# A minibinder for TATA-box-binding protein C

The target is TATA-box-binding protein C from Halobacteriales.

Target sequence: MVNYTLVNVVAGGDLGIEVDLHNAFEDMKYLSPSYEPEEAPGLHFELPDTSVTVMLFRTGTYHLTGGENVDQIKEAYNELVDILEEHLGLKVVIEEPDVRNLVYNGNIGQEVNLEAVALDLHEDVEYDPTLSPGLNYRKKEYRGLFTLYRTGSYIYTGNPDPLDAKKALESFNEELRQLLD

Starting binder: DDDKKKYIFKNLIYIALDLAEELFENGRMSESTYRKITDFLISLIGDISPEDRKALFKLLKELEEFR

Structure prediction before any mutation:
């Protein structure tokens, strides 16, 4: 059985202003944020209503992640804007964030001899078991990267378009099943 | 609370993957470096130690600084 699931959406944007992360951290303590500049590059916290994770950088660049669909990301953005206006005194007049990356987990439905796959697909595949248990698969016909494991499980990342990602997922599964038959 | 930390940390892995992809697509990261970074990040999704958490934070900082 072929199964894949959208498990994460990454979106990002720019507030158009620099942010004093220390002041933001102090003003937003009710969110239990993390700001450890010696260890991490920015301020990160979970939004209370949407549960989406925010990473906010001093430059005003931000990321939203943890949503399971694009609509949830839009809701999280509106929640973030409200919080920033309340705590930083900003009127944020910016475009909605861009969806940058869709993350899928899937399974091709059978165990896989990764060495055999690597030999058959040579040009499209990188597989070095001394560095990673996963086989990396990237073709110019579809955007993004598949990482395939011996169990048949895989991760697909790097495509911001859900319709195009669905086409790539279906093509990948069909190609692998034909190869392994 | 520990479940929230795991969820947030997993989300940070996905942010790092996105940043690495951006740098690679824009020609600002070599293919060999991109593969090492993505292999590392993908390995964290299933099994992560406290040392790996610190390494992820350092990587996030470097990736953001290279943008």
């Amino acid at each position: 059985m072929v199964n894949y699931t959208l498990v994460n959406v990454v979106a990002g944007g720019d507030l158009g202003i620099e942010v004093d992360l220390h002041n933001a951290f102090e003003d937003m303590k009710y969110l239990s944020p993390s700001y450890e500049p010696e260890e991490a590059p920015g301020l990160h916290f979970e939004l209370p209503d949407t549960s989406v994770t925010v990473m906010l950088f001093r430059t005003g660049t931000y990321h939203l992640t943890g949503g399971e669909n694009v609509d949830q990301i839009k809701e999280a953005y509106n929640e973030l804007v409200d919080i920033l206006e309340e705590h930083l005194g900003l009127k944020v007049v910016i475009e909605e964030p861009d969806v940058r990356n869709l993350v899928y987990n899937g399974n091709i439905g059978q165990e896989v001899n990764l060495e055999a796959v690597a030999l058959d697909l040579h040009e499209d595949v990188e597989y070095d078991p001394t560095l990673s248990p996963g086989l990396n698969y990237r073709k110019k016909e579809y955007r993004g990267l598949f990482t395939l494991y011996r169990t048949g499980s895989y991760i697909y990342t790097g495509n911001p378009d859900p319709l195009d990602a669905k086409k790539a997922l279906e093509s990948f599964n069909e190609e692998l099943r034909q190869l392994l038959d | 609370d520990d479940d929230k930390k795991k969820y947030i940390f997993k989300n940070l892995i996905y942010i790092a993957l996105d940043l690495a992809e951006e740098l690679f697509e824009n020609g600002r990261m070599s293919e060999s470096t991109y593969r090492k970074i993505t292999d590392f990040l993908i390995s964290l999704i299933g099994d992560i130690s406290p040392e790996d958490r610190k390494a992820l934070f350092k990587l996030l900082k470097e990736l953001e600084e290279f943008r």

All structures and binding outcomes here are computed predictions, not measurements.

## E21L + F57M

Q: The binder's E21 (helix 1) forms a salt bridge with target R138, and its F57 (helix 3) lies against target E39, A40 and H44. Is E21L + F57M predicted to be good or bad for binding?

A: Good, and both changes are carried forward. L21 meets target G158, M57 keeps A40, and binder Y7 and I8 gain contact with target E46. A better overall fit may outweigh the lost salt bridge.

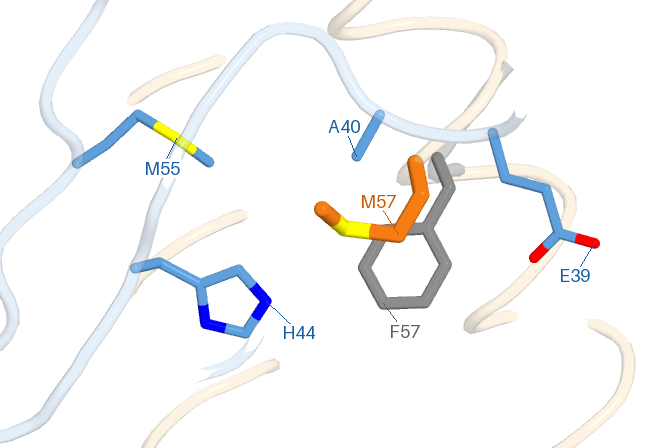
F57M near target E39, A40, H44 and M55, with the old side chain gray, the new one orange and target residues blue. The close-ups each come from a single predicted structure, whose polar contacts are dashed; the description keeps to bonds found in a majority of the models.

## N11Q + L44F + M57Y

Q: Binder N11 (helix 1) hydrogen-bonds to target N8 and T53, L44 (helix 2) has no lasting contact, and M57 touches target A40. With N11Q + L44F + M57Y, would predicted binding be poorer than in the best design so far?

A: Yes, poorer. Q11 trades its bond to target T53 for T65 and G66, and Y57 bonds to target H44. Binder Y7 and I8 lose target E46, so the larger side chains may unseat helix 1.

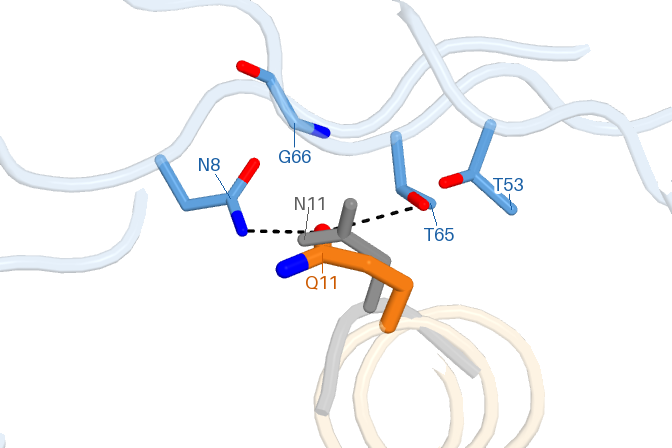
N11Q near target N8, T53, T65 and G66.

## L21N + E64G

Q: Binder L21 touches target G158, and E64 (helix 3) rests against target P41 and F57. Does L21N + E64G improve predicted recognition?

A: No, it is essentially unaffected, and the variant is set aside. Both new residues only graze those partners, suggesting that these contacts contribute little here.

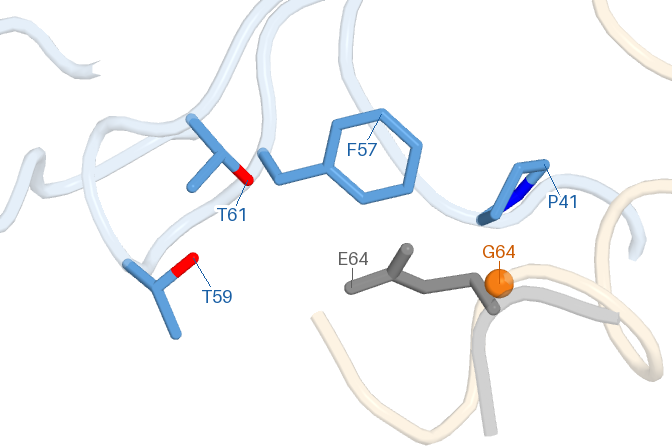
E64G near target P41, F57, T59 and T61.

## Y7G + K58E

Q: Binder Y7 (helix 1) lies against target E46 and bonds to the S51 and G66 backbones, while K58 (helix 3) brushes target E39. How does Y7G + K58E compare with the best design so far in predicted affinity?

A: It falls short. Neither new residue holds a contact, and binder K4 loses its salt bridge to target E46. Glycine removes the ring and tends to destabilize helices, a plausible cause.

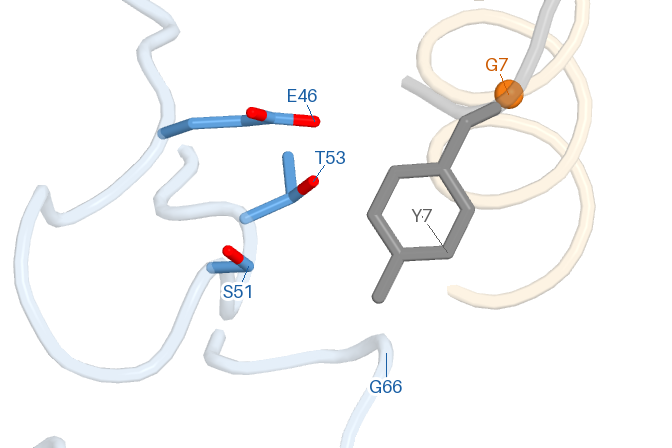
Y7G near target E46, S51, T53 and G66.

## N11T + K58M

Q: Binder N11 bonds to target N8 and T53 on the strands, and K58 hardly reaches target E39. Is N11T + K58M good or bad for predicted binding?

A: Very bad. No reliable binding arrangement emerges, so the contacts offer no explanation. Short, branched threonine may be unable to replace asparagine's hydrogen bonds.

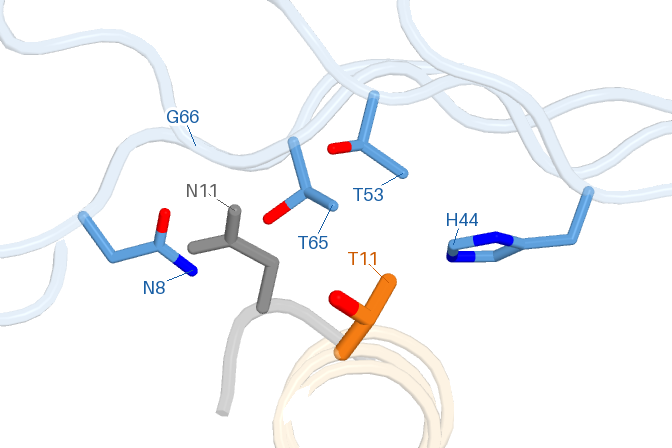
N11T near target N8, T53, T65 and G66.

## Y14T + I15S + L21N

Q: On helix 1, Y14 touches target N8 and V103, I15 touches target H63 and T65, and L21 touches target G158. Would Y14T + I15S + L21N make a poorer binder in the prediction?

A: Yes, a far poorer one, which cannot be placed with confidence. L21N was tolerated alongside E64G, so the loss of nonpolar bulk at binder positions 14 and 15 is the likelier cause.

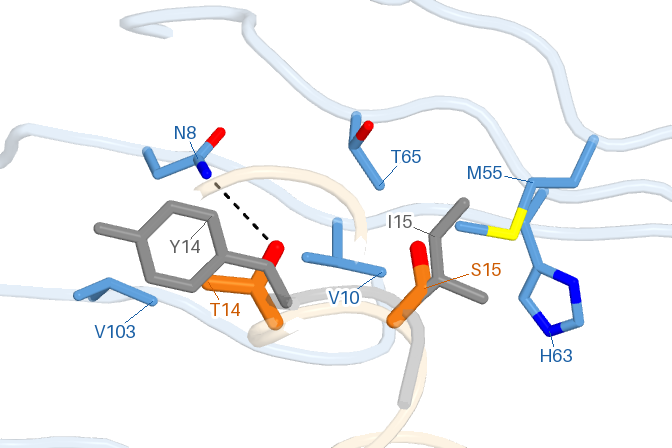
Y14T and I15S near target N8, H63, T65 and V103.

## K4R + K61N

Q: Binder K4 (helix 1) pairs with target E46, while K61 (helix 3) touches target A40 and P41 and bonds to the P37 backbone. Does K4R + K61N confer better modelled recognition?

A: Yes, much better, and this becomes the best design so far. R4 keeps the salt bridge and bonds to the target's L31 backbone, while N61 retains P41. Binder Y14 gains target V7, and D18 bonds to target N101. Arginine's reach and extra hydrogen-bond donors may help seat helix 1, though neither change is tested alone.

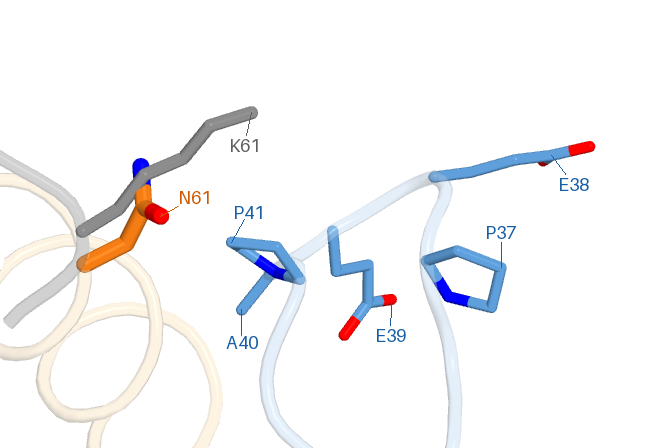
K61N near target P37, A40 and P41.

## D2L + L19M + I42V

Q: Binder D2 (helix 1) has no stable contact, L19 (helix 1) touches target H63, and I42 (helix 2) touches target I155. Where does D2L + L19M + I42V stand in predicted affinity?

A: Far below the best design so far. L2 finds no partner, M19 keeps target H63, and V42 meets target T147 instead of I155. Binder N11 loses a backbone bond to target T65, and L12 loses target T53, suggesting a looser fit on the strands.

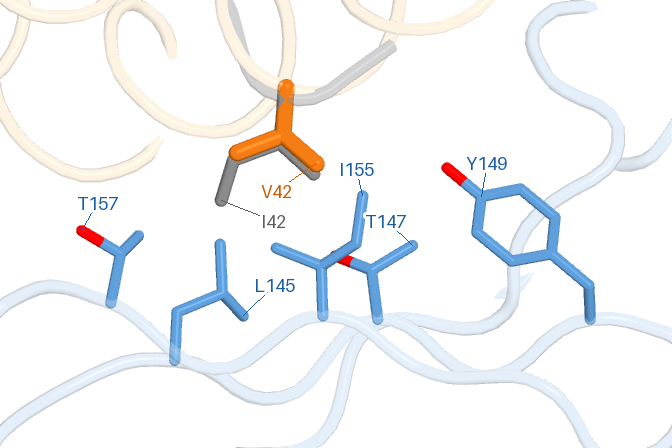
I42V near target T147 and I155, with the old binder laid onto the new pose.

## I15V + F24Y + E25D

Q: On helix 1, I15 touches target H63 and T65, F24 has no persistent partner, and E25 pairs with target R138. Is I15V + F24Y + E25D expected to be good or bad for binding?

A: Good, and all three changes are kept. V15 and D25 preserve their contacts, while Y24 hydrogen-bonds to target E126. The added hydroxyl may explain the gain, but its effect is not isolated.

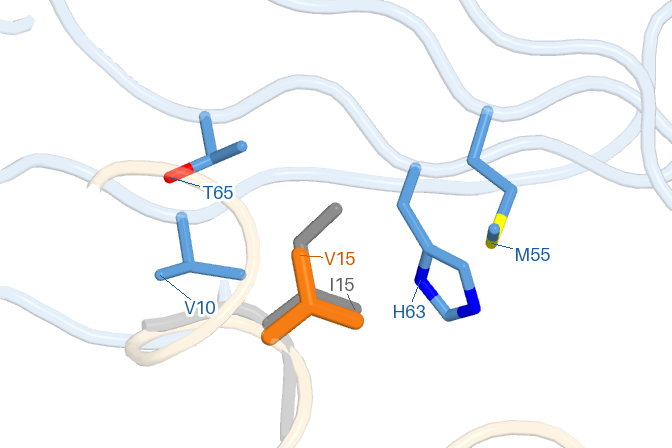
I15V near target V10, M55, H63 and T65.

## I8M + D39K + E64D

Q: Binder I8 (helix 1) touches target E46, D39 (helix 2) bonds to target S132, and E64 touches target F57 and bonds to H63. Suppose I8M + D39K + E64D were present: would predicted binding weaken?

A: Yes, greatly. The binder shifts, M8 moves to target H44, and K39 and D64 lack their predecessors' hydrogen bonds. Disturbing all three helices may dislodge the interface.

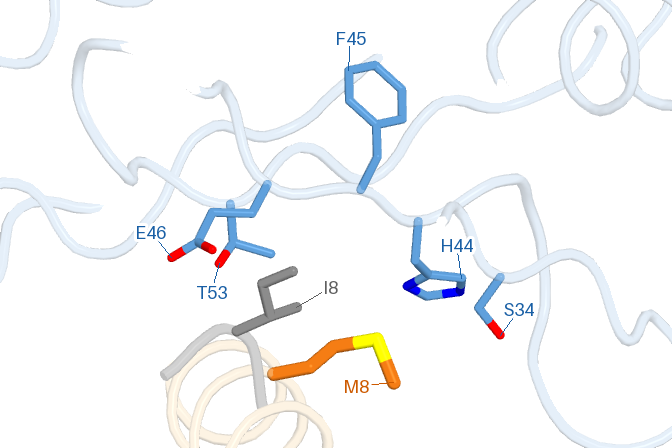
I8M near target H44, E46 and T53.

## N11M + I42V

Q: Binder N11 bonds to target N8, T53 and T65, and I42 touches target I155. Does N11M + I42V improve computed recognition?

A: No, it worsens sharply. The binder shifts, M11 touches target T53, T65 and G66 without hydrogen bonds, and V42 meets target T147. Binder Y7 loses target E46 and S51. Methionine probably suits this polar site poorly.

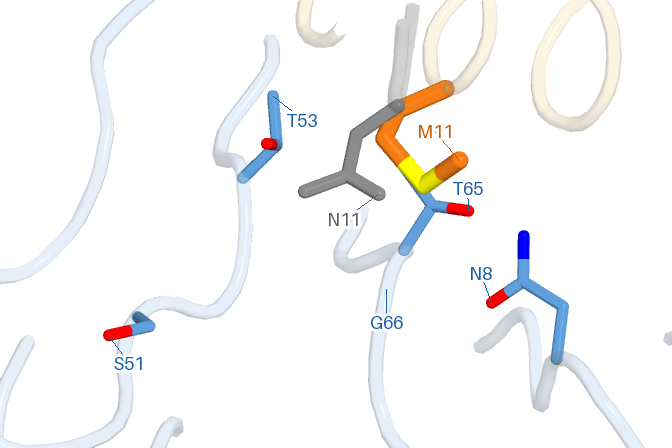
N11M near target N8, T53, T65 and G66.

## R35D + T38S

Q: On helix 2, R35 bonds to target N136 and the E126 and G134 backbones, while T38 has no regular contact. How does R35D + T38S compare in predicted affinity?

A: It falls far short of the best design so far. D35 keeps only target N136, S38 has no partner, and binder D39 loses its bond to target S132. Short, acidic aspartate cannot donate hydrogen bonds as arginine does, which probably loosens the hold on this target loop.

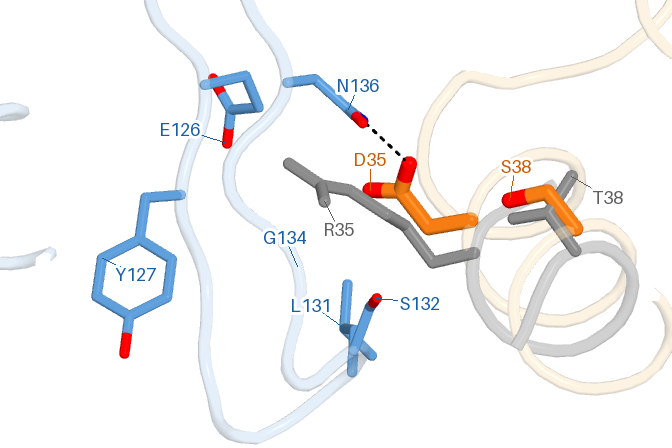
R35D and T38S near target E126, S132, G134 and N136.

## Y7H + N11Q + D18A

Q: Binder Y7 touches target E46 and S51, and N11 bonds to target N8, T53 and T65. D18 (helix 1) pairs with target R100, bonds to N101 and touches V10. Is Y7H + N11Q + D18A good or bad for modelled binding?

A: Bad. The binder moves, with H7 bonding to target T53, Q11 to T65 and G66, and A18 keeping only V10. The new bonds apparently fail to replace the original polar network.

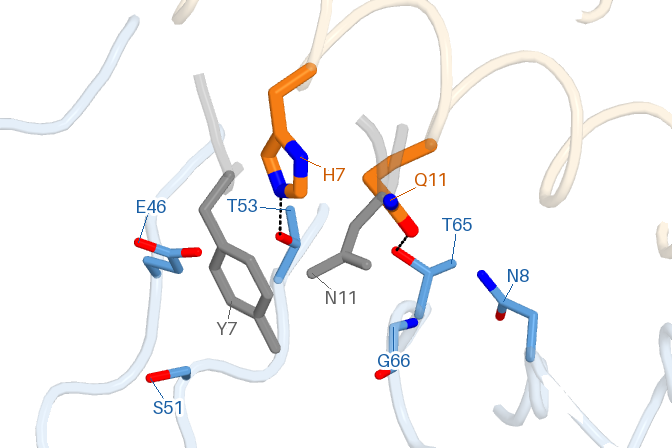
N11Q and Y7H near target N8, E46, S51, T53 and T65.

## Y14T + E22W

Q: Binder Y14 covers target V7, N8 and V103, and E22 (helix 1) pairs with target R100. Would Y14T + E22W be a poorer binder, as predicted?

A: Yes, far poorer, with no dependable placement. Both variants containing Y14T end this way, suggesting that the ring matters, although tryptophan also removes a charge partner for target R100.

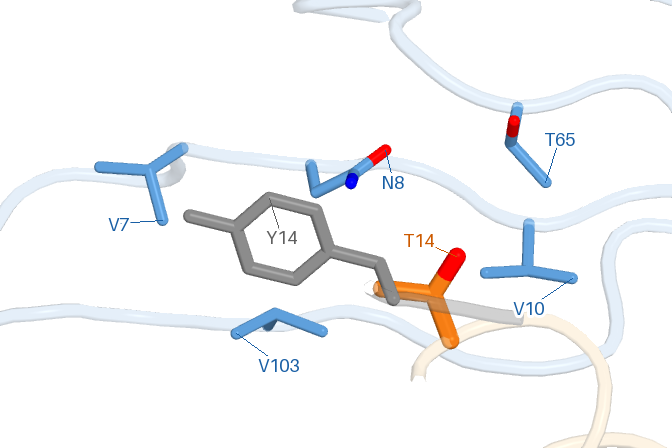
Y14T near target V7, N8 and V103.

## N11M + L19M

Q: Binder N11 bonds through its side chain to target N8 and T53, and L19 touches target H63. Does N11M + L19M improve predicted recognition?

A: No, it becomes much worse. M19 keeps target H63, but M11 retains only its backbone hydrogen bond to target T65, and binder Y7 again loses target E46 and S51. Asparagine's compact amide seems hard to replace.

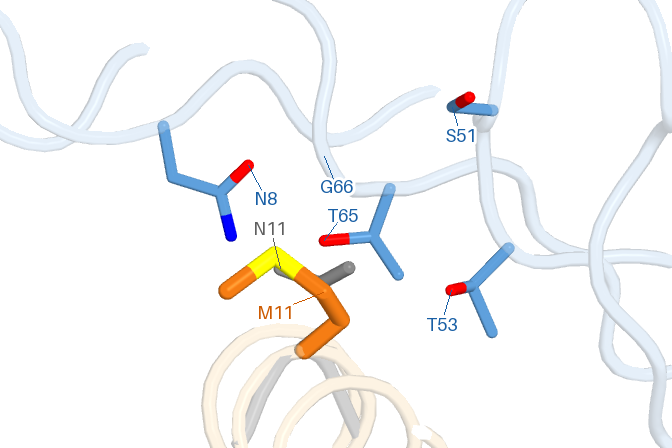
N11M near target N8, T53, T65 and G66.

## R35D + D39K + I42V

Q: On helix 2, R35 bonds to target E126, G134 and N136, D39 bonds to target S132, and I42 touches target I155. How does R35D + D39K + I42V fare in predicted affinity?

A: Far worse than the best design so far. The binder shifts, D35 pairs with target R138 but sits near acidic E126, K39 pairs with E126, and V42 meets target T147. Binder Y7 loses target E46 and S51, so the new salt bridges may come at the expense of the fit elsewhere.

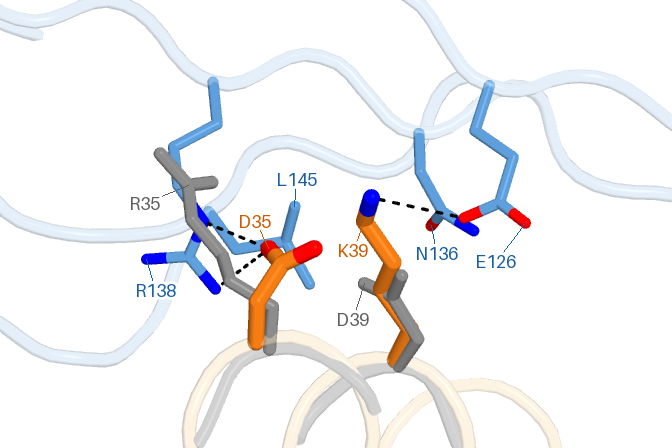
R35D and D39K near target E126, N136, R138 and L145, with the old binder laid onto the new pose.

## P50E + L59I

Q: Neither P50 nor L59, both on helix 3, stays in contact with the target. Is P50E + L59I predicted to be good or bad for binding?

A: Neither, and the variant is not kept. The new residues also lack steady contacts, which probably explains the tolerance.

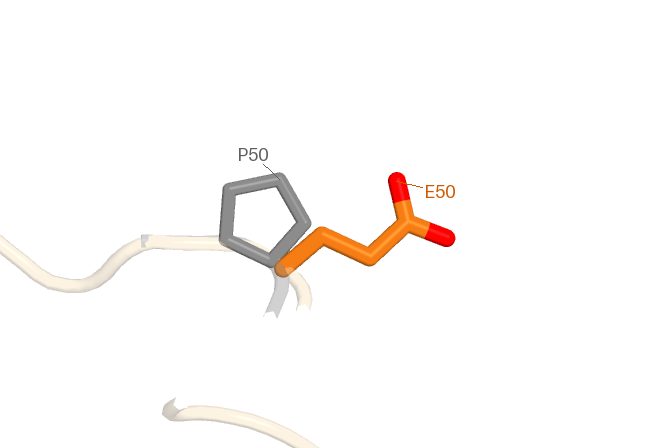
P50E, with no target residue close enough to draw.

## L19M + E64D

Q: Binder L19 touches target H63, while E64 bonds to H63 and touches target F57. Suppose L19M + E64D were present: would modelled binding be poorer?

A: Yes, poorer. M19 keeps target H63, but the shorter D64 touches only target F57. The lost bond may matter, yet E64G was tolerated in an earlier design, and every variant with L19M does worse, so methionine may be responsible.

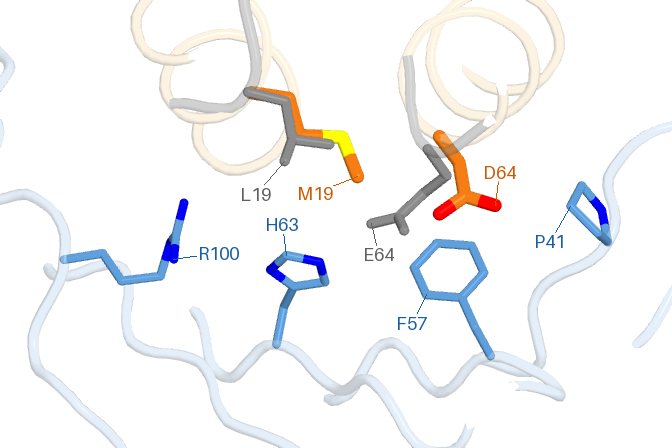
E64D and L19M near target P41, F57, H63 and R100.

## The final design

The best design overall carries K4R, I15V, E21L, F24Y, E25D, F57M and K61N. It is predicted to bind far better than the starting binder, with a confidently modelled interface.

Final sequence: DDDRKKYIFKNLIYVALDLALELYDNGRMSESTYRKITDFLISLIGDISPEDRKALMKLLNELEEFR

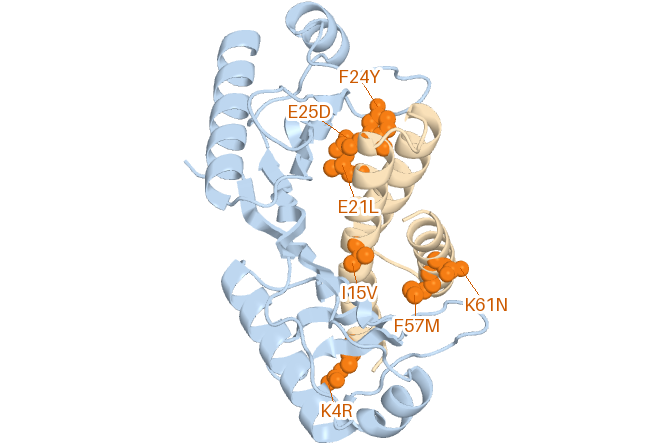
The final complex, with the target pale blue, the binder pale orange and side chains that differ from the start as orange spheres.

## What the predictions favor

Binder helix 1 carries much of the interface along the target's strands. The predictions favor arginine at 4 and tyrosine at 7 beside target E46, asparagine at 11 between target N8 and T53, and an aromatic ring at 14 over target V7, N8 and V103. Nonpolar V15 and L19 suit target H63, acidic residues at 18, 22 and 25 complement target R100 and R138, and Y24 offers a hydroxyl to target E126.

On helix 2, they favor R35 and D39 for hydrogen bonds around target S132 and N136, and isoleucine at 42 against target I155. On helix 3, M57 and N61 fit near target H44 and P41, and E64 reaches target H63.

Because the changes come in groups, these individual preferences are inferences. The predictions argue against replacing binder N11, shrinking Y7 or Y14, reversing the charge at 35 or 39, and introducing L19M, I42V or E64D.